The target is a DUF1579 domain-containing protein from Colwelliaceae.

Target sequence: MYRREQLIGSWFSSRQQTNGETHNELAKIHSDGCYEFTFTVLDQENQLMQEYIEVGDWGLVGDVHFTIAKAEIDQQEAFPMDMANPDNYHAYQVIQLDSHIFKYQHIVTKEVFILKRVVDRIAHC

Starting minibinder: QPAGSFQINMHLARFEARRIRRYIKKDTPESRELARENIDLLAERAGGGNPRIQEIIAEVREELAQ

Predicted starting complex, target first:
């Protein structure tokens, strides 16, 4: 159903939490099979509280999207993931994937994620 | 629209746990205080609803107490 090329690009979500924090998620899915996932937390005054970057490998088999987390970056320092830890391997049922929406559900935790495609272009040439 | 972002997701909880464990491993008075502060923040964000996240919180609390 879904084609690998449909996932390539940048995907974004921003949610305001009841405690006043803003949680942002940015997924960059590259054609070479690598991904970069950036999670940020902003306080009530829109000041950066936390940022982490997870990098790894991704794929698509039928309607199942999977990721293998290989490293994380915290405060500009990189830490390798333990590749023997099964918690660094994730599979998601793709629920909706088109030019605008990427909705997927983790096959174990049942968490649902909804990201919107963003354009990452040089504005003028 | 309500989806994963209203509740702390497992990715954030696992990231926070790894950061806390790094502070515990550094094992200075300052880094252990940071570990405690980050555990409290994780617990506040979690709100008590997700049992998998509650297990993570309990684990890092026990690790800090050693």
């Amino acid at each position: 159903m879904y084609r690998r090329e449909q996932l390539i690009g940048s995907w974004f979500s921003s949610r305001q939490q009841t405690n006043g924090e803003t949680h942002n998620e940015l997924a960059k899915i590259h054609s070479d099979g690598c991904y970069e996932f950036t999670f940020t937390v902003l306080d009530q005054e829109n000041q950066l509280m936390q940022e982490y970057i997870e990098v790894g490998d991704w794929g698509l088999v039928g309607d199942v999207h999977f990721t293998i987390a290989k490293a994380e970056i915290d405060q500009q320092e990189a830490f390798p993931m333990d590749m023997a830890n099964p918690d660094n391997y994730h599979a998601y049922q793709v629920i909706q994937l088109d030019s605008h929406i990427f909705k997927y559900q983790h096959i174990v935790t049942k968490e649902v994620f909804i990201l919107k495609r963003v354009v990452d272009r040089i504005a003028h040439c | 629209q309500p989806a994963g972002s209203f509740q702390i997701n497992m990715h954030l909880a696992r990231f926070e746990a790894r950061r806390i464990r790094r502070y515990i491993k550094k094992d200075t008075p300052e880094s252990r205080e940071l570990a405690r502060e980050n555990i409290d923040l994780l617990a506040e964000r979690a709100g008590g609803g997700n049992p998998r996240i509650q297990e993570i919180i309990a684990e890092v609390r026990e690790e800090l107490a050693q």

All structures here, and all verdicts on whether a mutation helps, harms or spares binding, are computed rather than measured.

## Variant 1

What does F6W/E16I do to the starting design?

The binder's loop residue F6 rests against target R15, while E16 in helix 1 only grazes target Q50. The model finds the variant about as likely to bind, so the start remains the working design. W6 moves to target N19, and I16 brushes target Y52. Gains and losses elsewhere may cancel out.

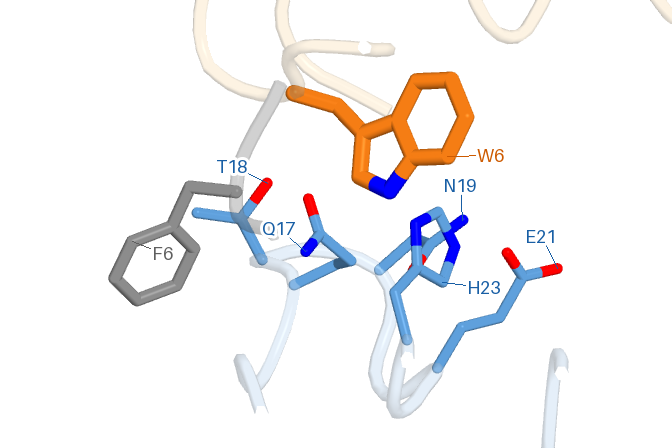
F6W near target Q17, N19 and E21, with the old binder overlaid on the new pose, the old side chain gray, the new orange and target residues blue. The close-ups each come from a single predicted structure, whose polar contacts are dashed; a bond that most other predictions lack is treated as absent in the text.

## Variant 2

How does Q1Y/R45N fare?

Binder Q1 has no lasting partner, whereas R45 in helix 2 forms a salt bridge with target E21 and a hydrogen bond with target Q50. Binding is less likely by the model, and both mutations are dropped. Neither new residue holds a contact, and the pose shifts. Asparagine, short and neutral, probably cannot stand in for arginine, though its effect is not isolated.

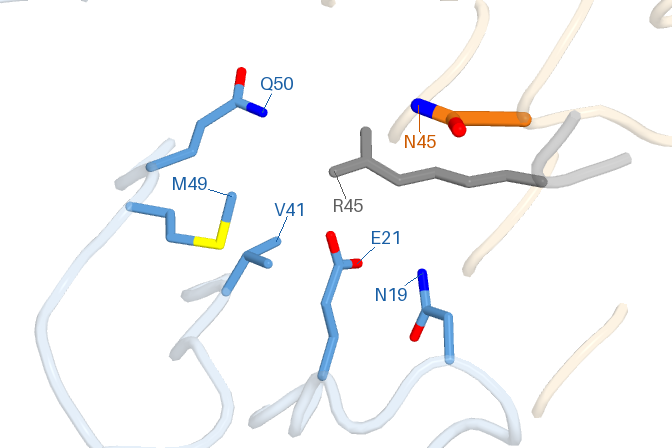
R45N with target E21 and Q50.

## Variant 3

What happens with L12F/R19N in helix 1?

Binder L12 nestles against target F39 and Y52, and R19 pairs with target D74. The model rates this variant less likely to bind, so it is set aside. F12 trades target Y52 for V41, while N19 lies against target Y52 with no salt bridge. Either the added bulk or the missing charge could be responsible.

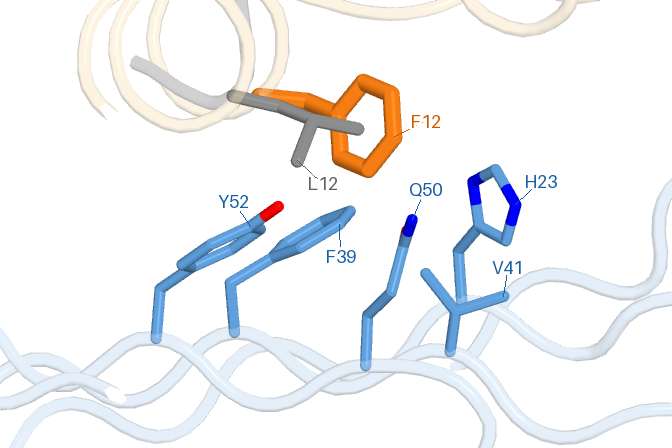
L12F among target F39, V41 and Y52.

## Variant 4

Where does F6Y/R45V lead?

Binder F6 leans on target R15, and R45 links target E21 and Q50. The pair lowers the modelled likelihood of binding and is not kept. Y6 settles against target E111, but V45 finds no steady partner. As in variant 2, losing the arginine's polar contacts is a plausible cause.

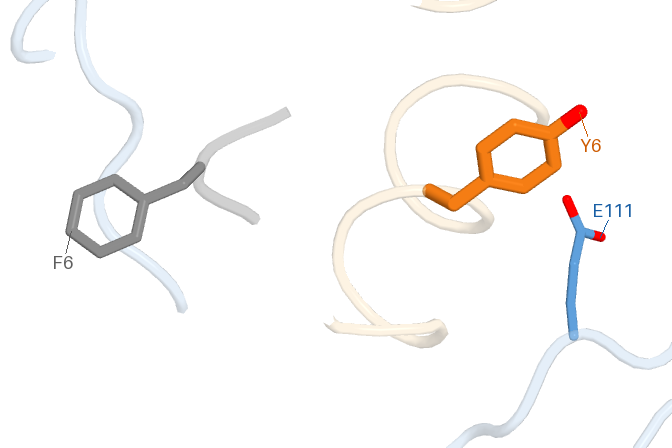
F6Y beside target E111, with the old binder laid onto the new pose.

## Variant 5

What about L12F/R22I?

Binder L12 meets target F39 and Y52. Further along helix 1, R22 forms salt bridges with target E72 and D74 and lies against F79. This variant is predicted less likely to bind, leaving the working design unchanged. The pose shifts, and I22 merely skims target F79. Since F12 keeps both old partners and adds target V41, the lost salt bridges seem the likelier cause, though phenylalanine's bulk may contribute.

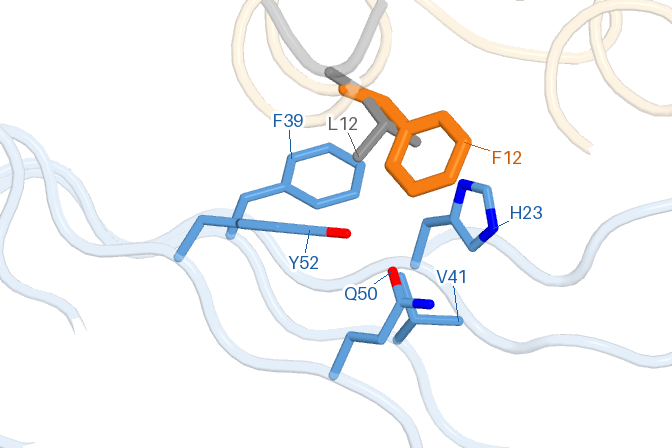
L12F with target H23, F39, V41 and Y52.

## Variant 6

How does helix 1 take R18H/R22S?

Binder R18 pairs with target E72 and touches M81, while R22 engages target E72, D74 and F79. By the model, binding becomes less likely, and neither mutation stays. H18 touches the same partners without a salt bridge, and S22 holds nothing. Binder R19 picks up target E72 in the shifted pose, apparently too little to replace two positive charges at this acidic patch.

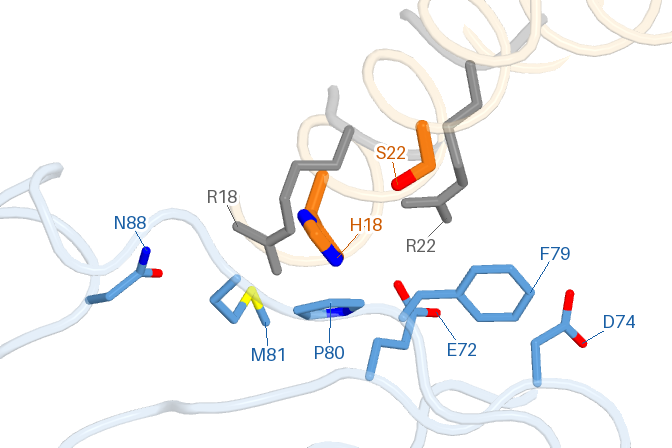
R18H/R22S facing target E72, D74, F79 and M81.

## Variant 7

What comes of Q1W/F15H?

Binder Q1 lacks a steady contact, and F15 in helix 1 sits against target Y52, E72 and D74. The model judges the variant more likely to bind, and it becomes the working design. H15 stays against target Y52 and E72 and adds a hydrogen bond to E72, suggesting that a polar ring suits these acidic surroundings. W1 has no steady partner, but its contribution cannot be excluded.

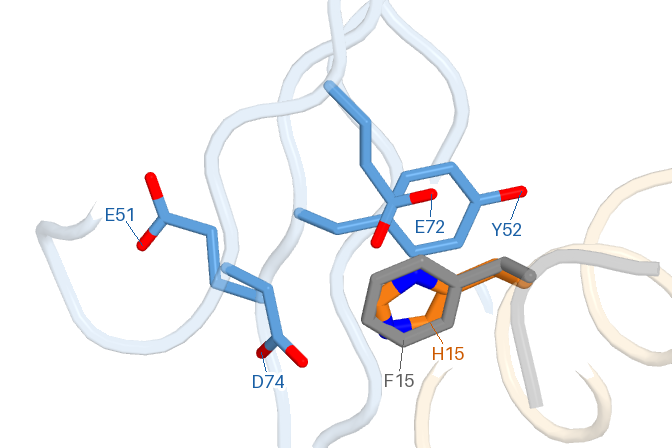
F15H with target Y52, E72 and D74.

## Variant 8

What is the effect of F6I/R22A?

In the working design, F6 has no lasting contact, while R22 still holds target E72, D74 and F79. Predicted binding is far less likely, so the pair is discarded. I6 just brushes target Q17 and T18, and A22 loses the arginine's contacts. Binder R18 takes up target D74 and F79 but leaves M81, so one arginine seemingly cannot cover for two.

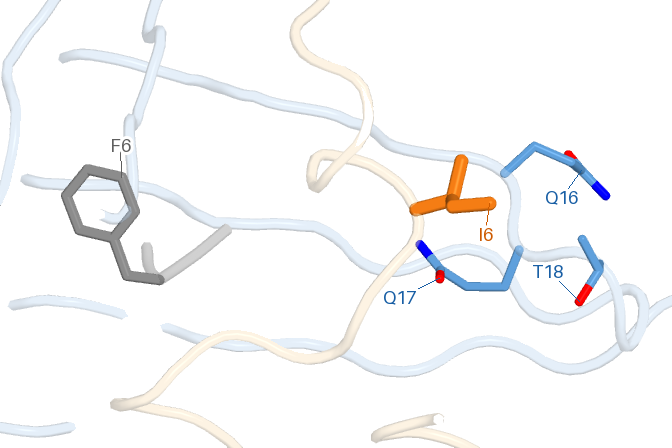
F6I near target Q17 and T18, with the old binder overlaid on the new pose.

## Variant 9

How does I8L/R45F compare?

The binder's loop residue I8 touches target H23, and R45 bonds to target E21 and Q50. The variant is much less likely to bind in the model and is not adopted. L8 preserves its contact, whereas F45 only grazes target E21. That points to position 45, where a nonpolar ring supplies neither charge nor hydrogen bond.

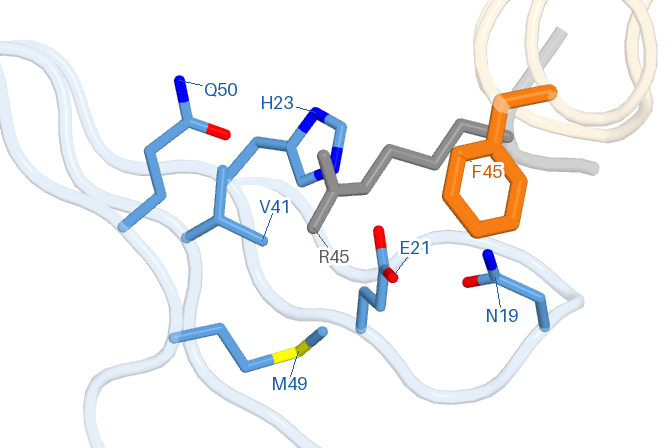
R45F near target E21, M49 and Q50.

## Variant 10

What follows from F6S/H15F?

Binder F6 has no steady partner, and H15 touches target Y52 and hydrogen-bonds to E72. The model puts the chance of binding lower, so F6 and H15 stay. S6 gains a backbone hydrogen bond to target E111, while F15 retains only target Y52. Together with variant 7, this suggests that histidine suits the site better than phenylalanine.

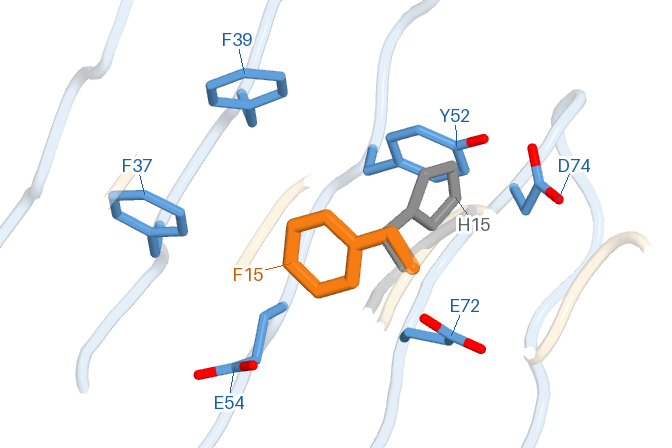
H15F among target F39, Y52 and E72.

## Variant 11

What does the model make of Q7V/R19Y?

The binder's loop residue Q7 skims target R15, and R19 pairs with target D74 while resting on Q75. The model finds binding far less likely, and the working design stands. The binder cannot be placed reliably, so no new contacts explain the result. Removing the charge opposite target D74 is one possible cause.

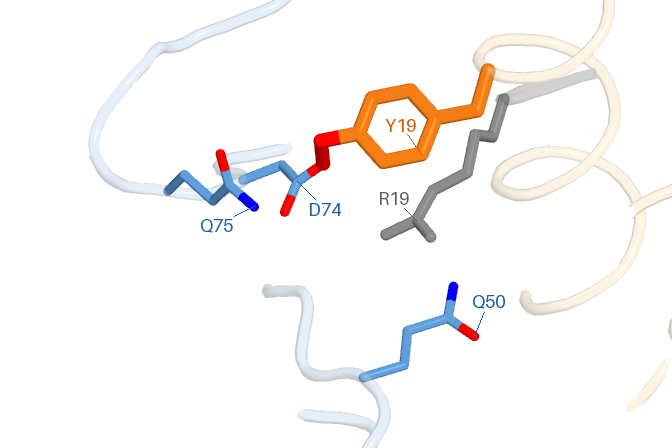
R19Y with target Q50, D74 and Q75.

## Variant 12

How does H15K/Y23S turn out?

Binder H15 contacts target Y52 and E72, and Y23, also in helix 1, lightly touches target Q75. The computed likelihood of binding falls sharply, and both mutations are rejected. K15 keeps target Y52 but exchanges E72 for a salt bridge with E54. S23 has no steady contact, and binder R19 also lets go of target Q75. A new charge pair apparently does not offset these losses, though either mutation could be at fault.

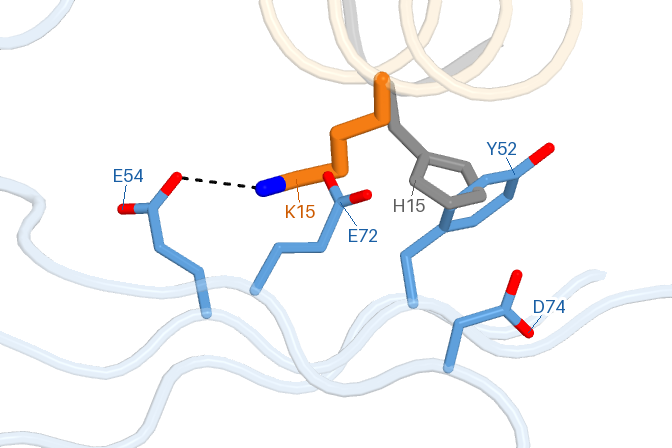
H15K with target Y52, E54 and E72.

## Variant 13

What results from R18E/R45V?

Binder R18 engages target E72 and M81, and R45 engages target E21 and Q50. This variant is far less likely to bind by the model and goes no further. Neither replacement holds a contact, and the binder adopts a different pose. E18 is probably repelled by target E72, while valine cannot replace the salt bridge on helix 2.

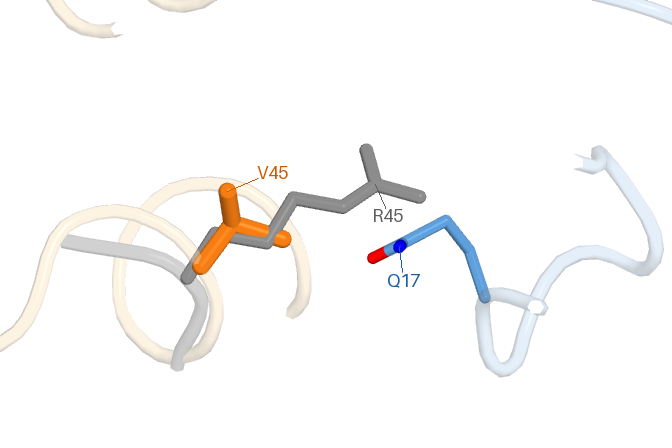
R45V near target Q17, with the old binder laid onto the new pose.

## Variant 14

Where does H15N/R52F take the design?

Binder H15 meets target Y52 and E72, and R52 in helix 3 rests on target T109. Binding is predicted to be more likely, making this the working design. N15 keeps only target Y52, F52 stays on target T109, and binder E16 gains hydrogen bonds to target Q50 and Y52. The hydrogen bond from position 15 thus appears dispensable. A smaller polar residue may let helix 1 settle, or phenylalanine may cover the threonine better, but the two effects are not separated.

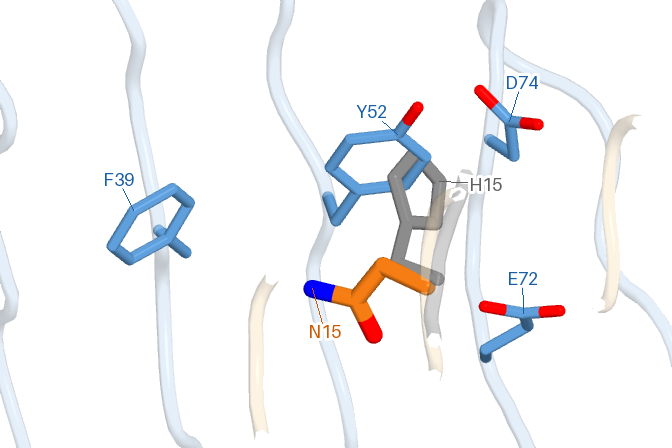
H15N with target Y52, E72 and D74.

## Variant 15

What does R22E/L41T change?

Binder R22 holds target E72, D74 and F79, while L41 in helix 2 scarcely reaches target Q50. The model considers binding much less likely, so neither mutation is retained. Both new residues lack steady contacts, and the binder sits in a different pose. Repulsion between E22 and the target's acidic pair is the likely reason.

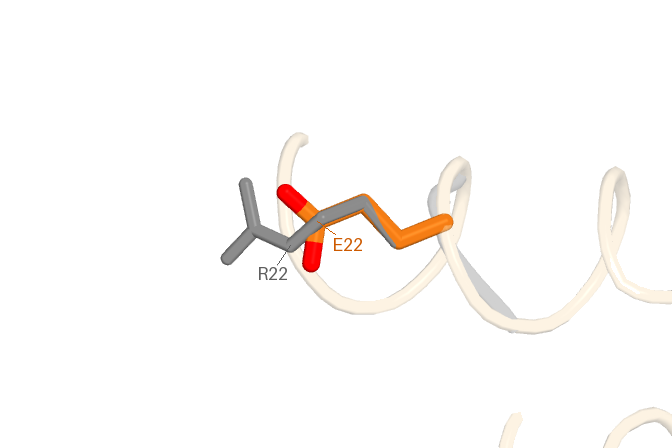
R22E, with the old binder overlaid on the new pose and no target residue near enough to draw.

## Variant 16

How does the binder respond to R14T/Y23S?

In helix 1 of the working design, R14 lies against target H90, and Y23 hydrogen-bonds to target Q75. By the model, the variant is far less likely to bind, and it is dropped. Both contacts vanish, and binder L12 also loses target V41 and Y52. The shorter side chains probably cannot reach their partners. Y23S also appears in variant 12, which casts suspicion on it without isolating it.

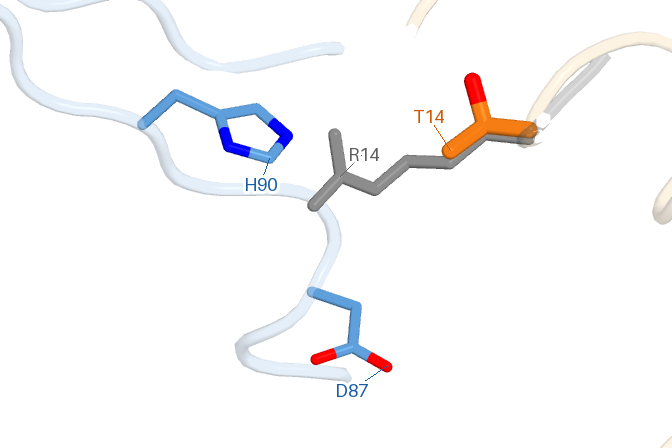
R14T with target D87 and H90.

## The resulting design

Variant 14 is the best overall. It differs from the start by Q1W/F15N/R52F, is far more likely to bind by the model, and has a confidently predicted interface.

Final sequence: WPAGSFQINMHLARNEARRIRRYIKKDTPESRELARENIDLLAERAGGGNPFIQEIIAEVREELAQ

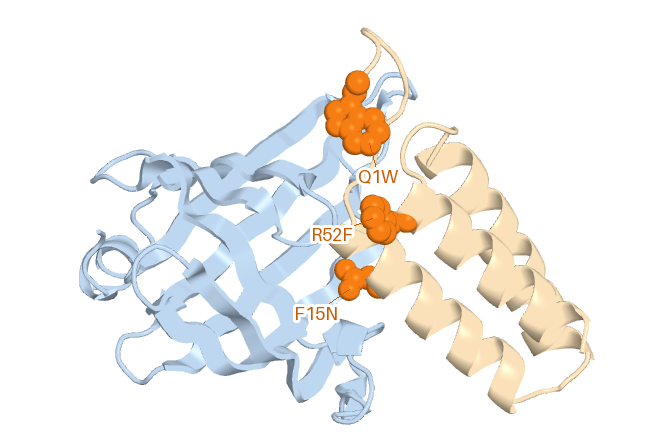
The final complex, with the target pale blue, the binder pale orange and the side chains that differ from the start as orange spheres.

## What does this target want from a binder?

The predictions favor long, positive side chains opposite the target's acids: binder R18 at target E72, R19 at D74, R22 at both, and R45 at E21. Every variant replacing one of these arginines is modelled as less likely to bind, although each carries two mutations.

At binder position 15, they favor a compact, polar residue such as asparagine or histidine against target Y52. Nearby, the best design keeps L12 against target H23, V41 and Y52, and E16 hydrogen-bonded to target Q50 and Y52. Binder R14 reaches target H90, Y23 reaches target Q75, and F52 covers target T109. Binder N9, M10 and H11 meet target E25, E111 and F113, but their preferences are untested.

The predictions argue against removing or reversing the four arginines' charges. More tentatively, they disfavor phenylalanine at binder position 12, phenylalanine or lysine at 15, and short side chains at 14 and 23.